# Design review: a minibinder for an ADP-ribosylglycohydrolase family protein

The target was an ADP-ribosylglycohydrolase family protein from Streptomycetaceae.

Target sequence: MAATLSAYAVANAAHVSQSWAWKARDAGIIHAPYTEEDVIALQVYACVAQLVWPGERRVRSEKHGLELWQSLAVNAAREAMSDPLTSAETVLWVLQDAALLATTAGERAALELDQLRGRTAFRLPLGEWIAQVPQTLAQLPTSRPRKPRPPMTAA

Starting binder: MEKLKSEFYKSKDGLYEVRVSLLENKNGNLFISPTGKPRYYSKSKGKWVDLPRKFLSVKDEDDLDESVDFMFNFHKELVEKEEKKEEKKK

Co-folded model of the target and the binder:
């Protein structure tokens, strides 16, 4: 049974304010009913939305849109969530024209030796973020629930 | 994201496999996503080896075949460099 999350839980687990969750929802990046996949999508979105490439200025004030390279990062993060080999070692590199996802240390080493040499990339510790989601959700501050909820997540 | 179509590619020699999907976001932007783990059969190791995934954007649906070709060449280059490295260690 997939557990559904409140918008409060999603934002908290992604370590961002509610306004980031609203922007991500409006941009179509996350969708109710929310799951742990939406936590990761939000966390990656909030991260990449704040990045600026060397020699570029901040994107225009269009607050709900993503650049294509940002969208690639969020898409890769969602694919990592459905990969049974994803682990704390999983890393996502964000380049200006691509996203590279390495599930294992061997895949990381292969990319670092060849495809990443001499290129500027942002390294996101995606596997560590994914591994922490169940723990963060279990430790959320108690607030008065508005309605009875489904059984707790299997974390 | 909405999946428009999916293609399973297997190289002529049967040693490389990848599943890719063409996806569209809310704004109409198109993406090529390897939605299955790409892998190749290493004859030196006698087993299938998993490969890292590369995600790309494309301008239109006609770019799918070209993107699969780019994906194949990307992985082929990685495999060839790793095999040369293993040969040098001998």
């Amino acid at each position: 049974m997939a557990a559904t999350l409140s918008a409060y839980a999603v934002a908290n687990a992604a370590h961002v304010s509610q306004s980031w969750a609203w922007k991500a929802r409006d941009a179509g990046i996350i969708h109710a009913p929310y799951t742990e996949e939406d936590v990761i999508a939000l966390q990656v979105y909030a991260c990449v939305a704040q990045l600026v490439w060397p020699g570029e200025r901040r994107v225009r004030s269009e607050k709900h849109g993503l650049e294509l390279w940002q969208s690639l990062a969020v898409n890769a993060a969602r694919e990592a969530m459905s990969d049974p080999l994803t682990s704390a070692e999983t890393v996502l590199w964000v380049l200006q024209d691509a996203a590279l996802l390495a599930t294992t240390a061997g895949e990381r080493a292969a990319l670092e030796l060849d495809q990443l040499r001499g290129r500027t990339a942002f390294r996101l510790p995606l596997g560590e973020w994914i591994a922490q989601v169940p723990q963060t959700l279990a430790q959320l501050p108690t607030s008065r629930p508005r309605k009875p909820r489904p059984p707790m997540t299997a974390a | 994201m909405e999946k428009l179509k999916s293609e399973f590619y297997k190289s002529k020699d049967g040693l490389y496999e990848v599943r890719v999907s063409l996806l569209e976001n809310k704004n109409g932007n198109l993406f090529i996503s390897p939605t299955g783990k790409p892998r190749y059969y290493s004859k030196s190791k006698g087993k299938w080896v998993d490969l890292p995934r590369k995600f790309l954007s494309v301008k239109d649906e006609d770019d799918l075949d070209e993107s699969v070709d780019f994906m194949f060449n990307f992985h082929k280059e990685l495999v060839e460099k790793e095999e040369k490295k293993e040969e040098k260690k001998k």

All structures and binding outcomes here were computed, with no affinity measurements to back them.

## 1. Lys37→Leu and Leu51→Ile

With the binder loop edits Lys37→Leu and Leu51→Ile, predicted affinity was lower than for the starting design, the initial reference. Lys37 had hydrogen-bonded to target Thr103 and formed a salt bridge with target Glu107, which Leu51 only grazed. Neither replacement held a steady contact. Losing the lysine's polar interactions was the likely cause, though the edits were not separated.

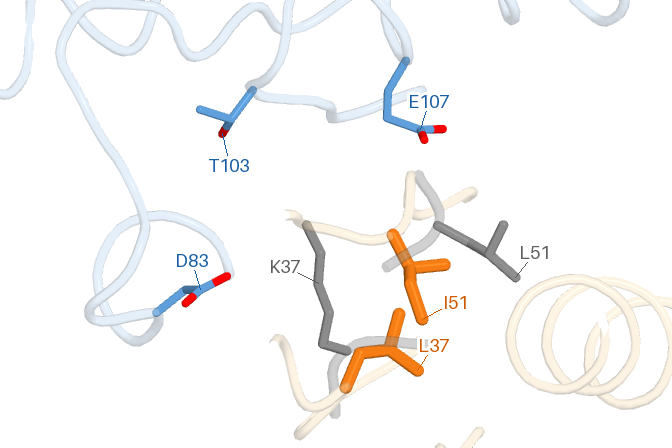
Lys37→Leu and Leu51→Ile, with old side chains in gray, new ones in orange, and target Asp83, Thr103 and Glu107 in blue. Dashes in these pictures mark polar contacts in a single prediction; the text counts only contacts that most of the models share.

## 2. Leu23→Phe

Leu23→Phe, in strand 2, was strongly disfavored by the calculation. A glancing contact moved from target Asn75 to Glu79. Binder Ser33 lost its hydrogen bond to target Asn75, and binder Lys37 lost both polar interactions, suggesting that the larger ring disturbed the surrounding fit.

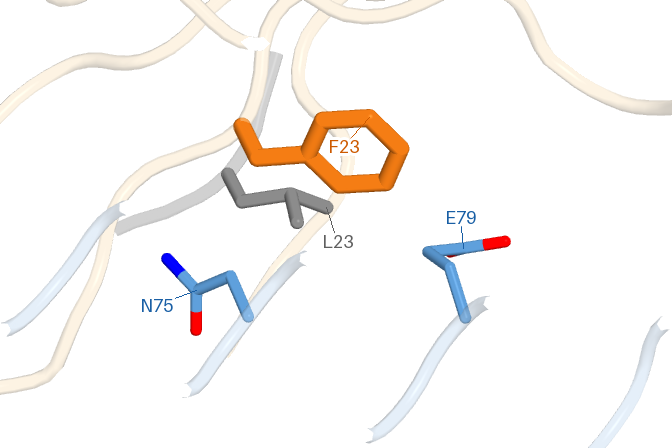
Leu23→Phe with target Asn75 and Glu79.

## 3. Pro52→Asn

The loop edit Pro52→Asn gave much lower predicted affinity. Proline had rested against target Glu107 and Leu111, and the mutant could not be placed reliably on the target. Asparagine probably sacrificed both nonpolar packing and backbone rigidity just before strand 6.

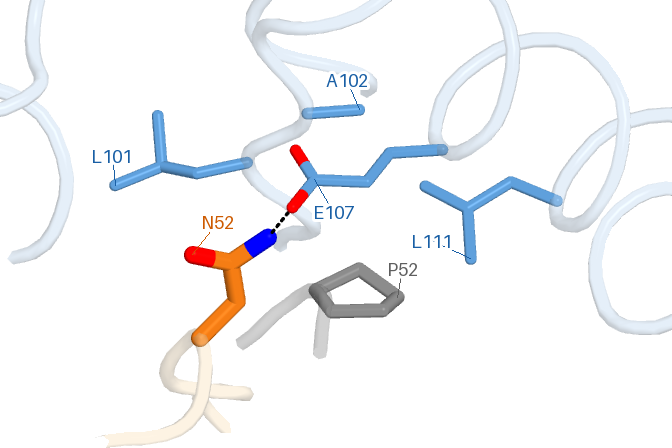
Pro52→Asn with target Leu101, Glu107 and Leu111.

## 4. Arg53→Ile and Phe55→Asn

Together, Arg53→Ile and Phe55→Asn in strand 6 were predicted to be very harmful. The original residues had paired, backbone to backbone, with target strand residues Leu101 and Ala99. Arg53 also formed a salt bridge with target Asp83, while Phe55 nestled among target Ala76, Glu79, Ala99 and Leu101. No dependable complex emerged, and the loss of either the charge or the ring could have been responsible.

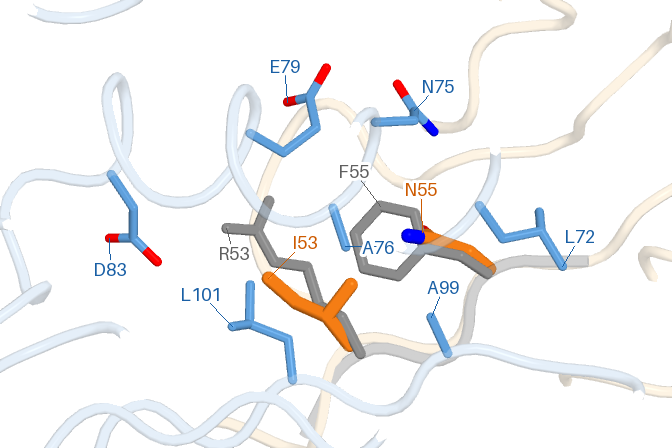
Arg53→Ile and Phe55→Asn overlaid on the reference pose, with target Ala76, Glu79, Asp83, Ala99 and Leu101.

## 5. Phe31→Met and Phe55→His

Predicted affinity fell sharply with Phe31→Met and Phe55→His. From strand 3, Phe31 had covered target helix residues Leu68, Ser71 and Leu72. The mutant's binding mode was uncertain. Flexible methionine and smaller, more polar histidine may have matched the largely nonpolar surface poorly, but their effects could not be told apart.

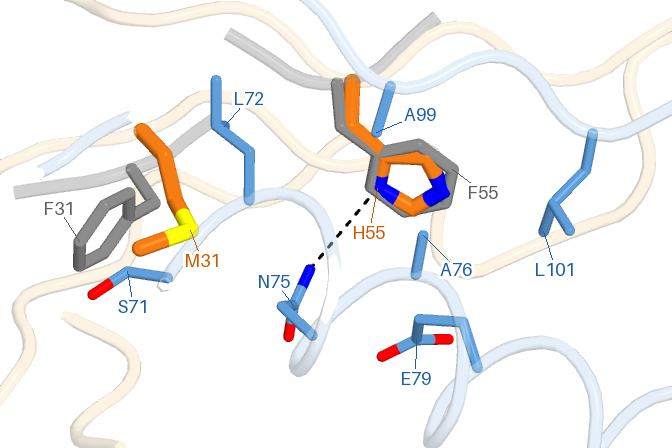
Phe31→Met and Phe55→His with target Ser71, Leu72, Ala76 and Leu101.

## 6. Leu23→Phe and Lys54→Arg

The calculation strongly disfavored Leu23→Phe combined with Lys54→Arg. Lys54, in strand 6, had lain against target Ala98 and Leu100, whereas the mutant had no trustworthy placement. Since Leu23→Phe had already done badly alone, this said little about arginine.

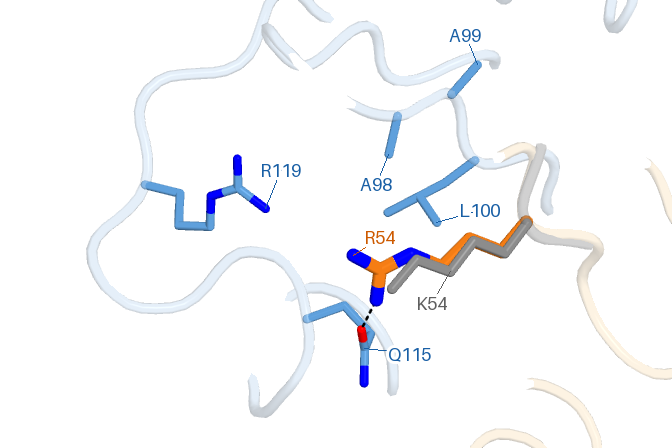
Lys54→Arg with target Ala98, Leu100, Gln115 and Arg119.

## 7. Phe55→Ile and Lys85→Leu

The mutant carrying Phe55→Ile and Lys85→Leu had far lower predicted affinity. Its position on the target was unresolved. Lys85, in helix 1, had merely brushed target Leu113, so removal of the well-packed Phe55 ring was the likelier, though unproven, cause.

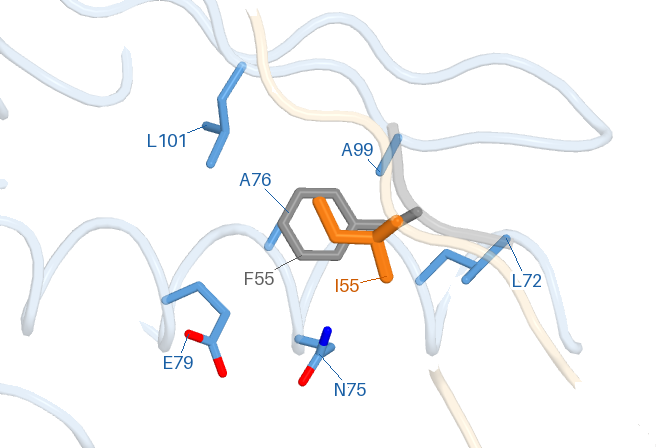
Phe55→Ile with target Ala76, Glu79, Ala99 and Leu101.

## 8. Arg53→Pro

Arg53→Pro was predicted to be severely harmful, and no reliable bound structure was obtained. Proline lacks both the charge that engaged target Asp83 and the backbone NH used in strand pairing, so it plausibly also disrupted the link to target Leu101.

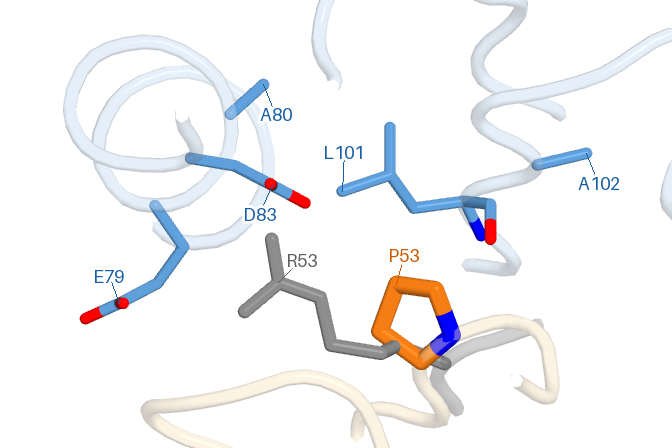
Arg53→Pro overlaid on the reference pose, with target Glu79, Asp83 and Leu101.

## 9. Phe55→Tyr and Ser57→Pro

Phe55→Tyr and Ser57→Pro, both in strand 6, left predicted affinity about unchanged and were not carried forward. Tyrosine kept most of phenylalanine's contacts, exchanged target Leu101 for Leu72, and hydrogen-bonded to target Glu79. Proline settled against target Leu68, which serine had only skimmed. Retaining a six-membered aromatic ring may have preserved the fit, although the edits could also have offset each other.

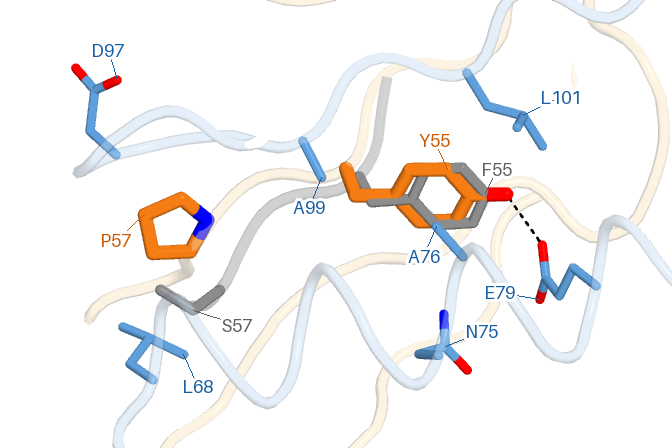
Phe55→Tyr and Ser57→Pro with target Leu68, Ala76, Glu79 and Ala99.

## 10. Leu51→Arg

Leu51→Arg lowered predicted affinity greatly. Like leucine, arginine hardly reached target Glu107 from this loop, and it formed no salt bridge. Binder Lys37 meanwhile lost its bonds to target Thr103 and Glu107. That was probably only part of the explanation, because the first mutant had lost them at less cost.

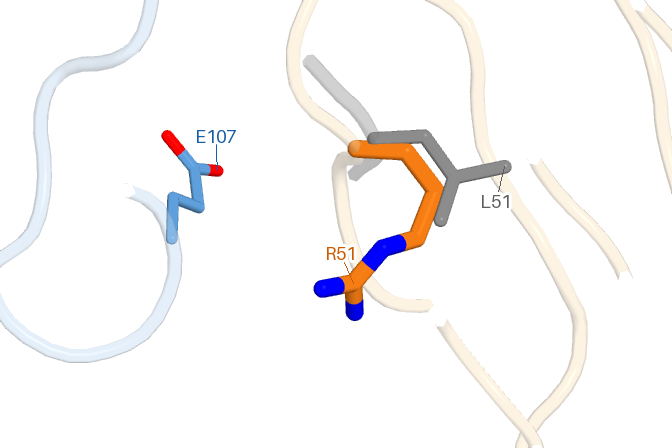
Leu51→Arg with target Glu107.

## 11. Lys54→Ile

Lys54→Ile gave higher predicted affinity, and this mutant became the reference. Isoleucine contacted target Ala98 and Leu100, as lysine had. Elsewhere, binder Lys37 gained packing against target Thr103, and binder Ser33 lost its hydrogen bond. A nonpolar, strand-favoring side chain probably suited the hydrophobic patch better than a flexible, charged one.

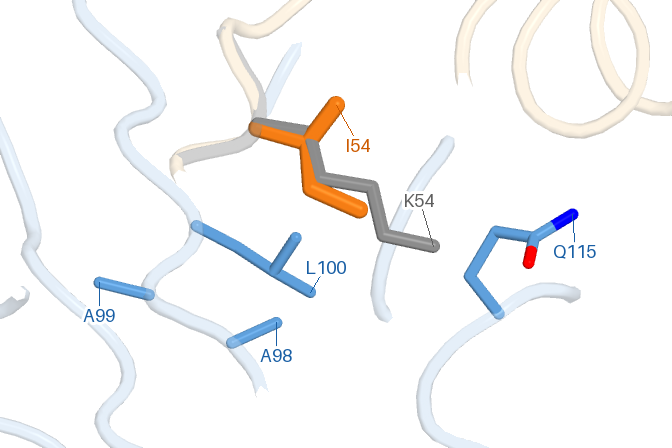
Lys54→Ile with target Ala98, Leu100 and Gln115.

## 12. Ile54→Val

Ile54→Val was disfavored by the calculation relative to the new reference. Valine still touched target Leu100 but no longer reached Ala98, although binder Leu56 picked up that contact. Both side chains favor strands, so isoleucine's extra carbon seemed to matter for packing.

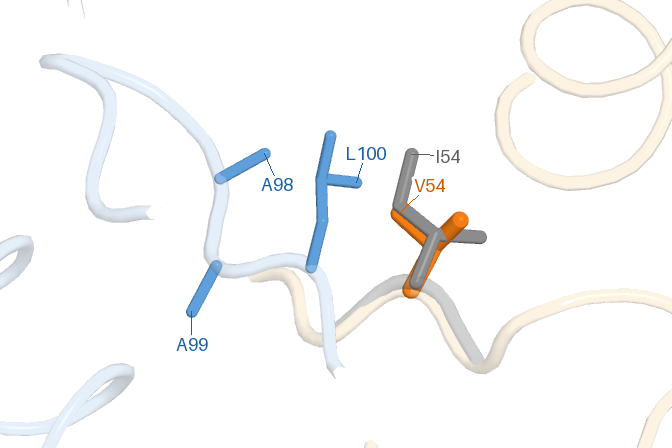
Ile54→Val with target Ala98, Ala99 and Leu100.

## 13. Leu56→Ile

Predicted affinity was far lower with Leu56→Ile in strand 6. Both isomers made only marginal contact with target Leu72, Asp97 and Ala98. Binder Ser33 regained its hydrogen bond, while binder Lys37 lost its packing against target Thr103. These small shifts did not explain so large a drop.

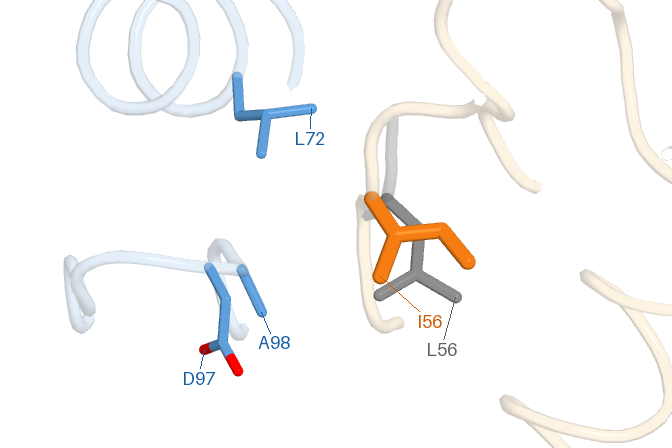
Leu56→Ile with target Leu72, Asp97 and Ala98.

## 14. Arg53→Ala

Arg53→Ala was predicted to be very harmful. Alanine kept the backbone hydrogen bond with target Leu101 but lost the packing against it, along with the reference's salt bridges to target Glu79 and Asp83 and its hydrogen bond to the Glu79 backbone. Strand pairing apparently could not substitute for a long, positive side chain.

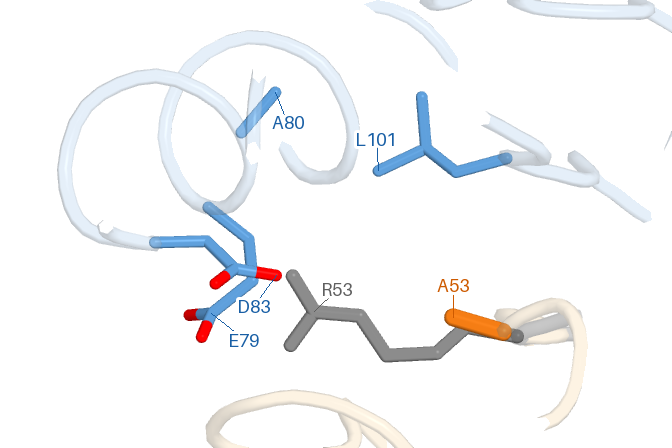
Arg53→Ala with target Glu79, Asp83 and Leu101.

## 15. Ser57→Pro and Phe74→Trp

The calculation favored Ser57→Pro with Phe74→Trp, and both edits were kept. Proline again lay against target Leu68. In helix 1, Phe74 had contacted target Leu100, Leu111 and Gln115. Tryptophan spanned target Ala98, Leu100 and Arg117 and hydrogen-bonded to target Asp114, while binder Ile54 gave up its Ala98 contact. The larger ring and its NH donor may have helped, but neither edit was tested alone.

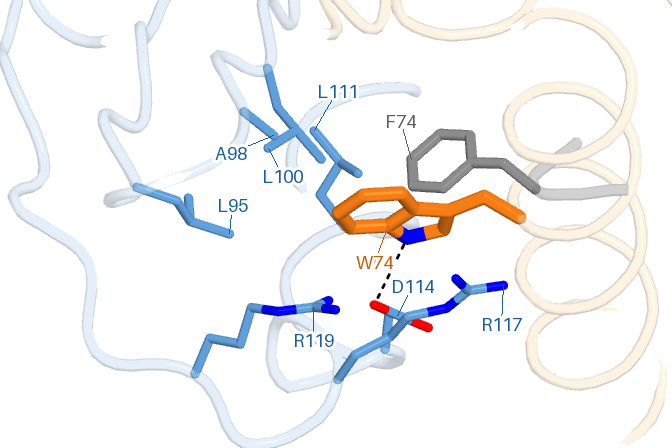
Phe74→Trp with target Ala98, Leu100, Asp114 and Arg117.

## The resulting design

The best design carried Lys54→Ile, Ser57→Pro and Phe74→Trp. Its predicted affinity was far higher than the starting binder's, and its interface was modelled with confidence.

Final binder: MEKLKSEFYKSKDGLYEVRVSLLENKNGNLFISPTGKPRYYSKSKGKWVDLPRIFLPVKDEDDLDESVDFMFNWHKELVEKEEKKEEKKK

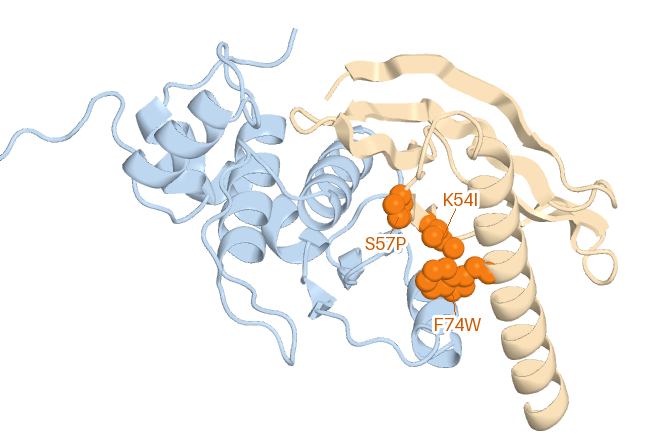
The final complex, with the target in pale blue, the binder in pale orange and the edited side chains as orange spheres.

## What this target wants from a binder

The predictions favored a binder strand paired with the target backbone at Ala99 and Leu101. Along it, they preferred arginine at 53 for target Glu79 and Asp83, isoleucine at 54 against target Leu100, and phenylalanine, or possibly tyrosine, at 55 between the target's helix and strand. Position 55 was only ever edited alongside another.

Around that core, the favored design placed binder Pro52 against target Leu111, binder Lys37 by target Thr103 and Glu107, and binder Phe31 over target Leu68 and Leu72. Binder Pro57 and Trp74 were favored as a pair.

The calculation argued against removing the binder's charge at 53 and probably 37, replacing Pro52 with asparagine, shortening Ile54, or putting smaller side chains at 55. Sparse contact did not make a position safe to edit: Leu23→Phe, Leu51→Arg and even Leu56→Ile each sharply lowered predicted affinity.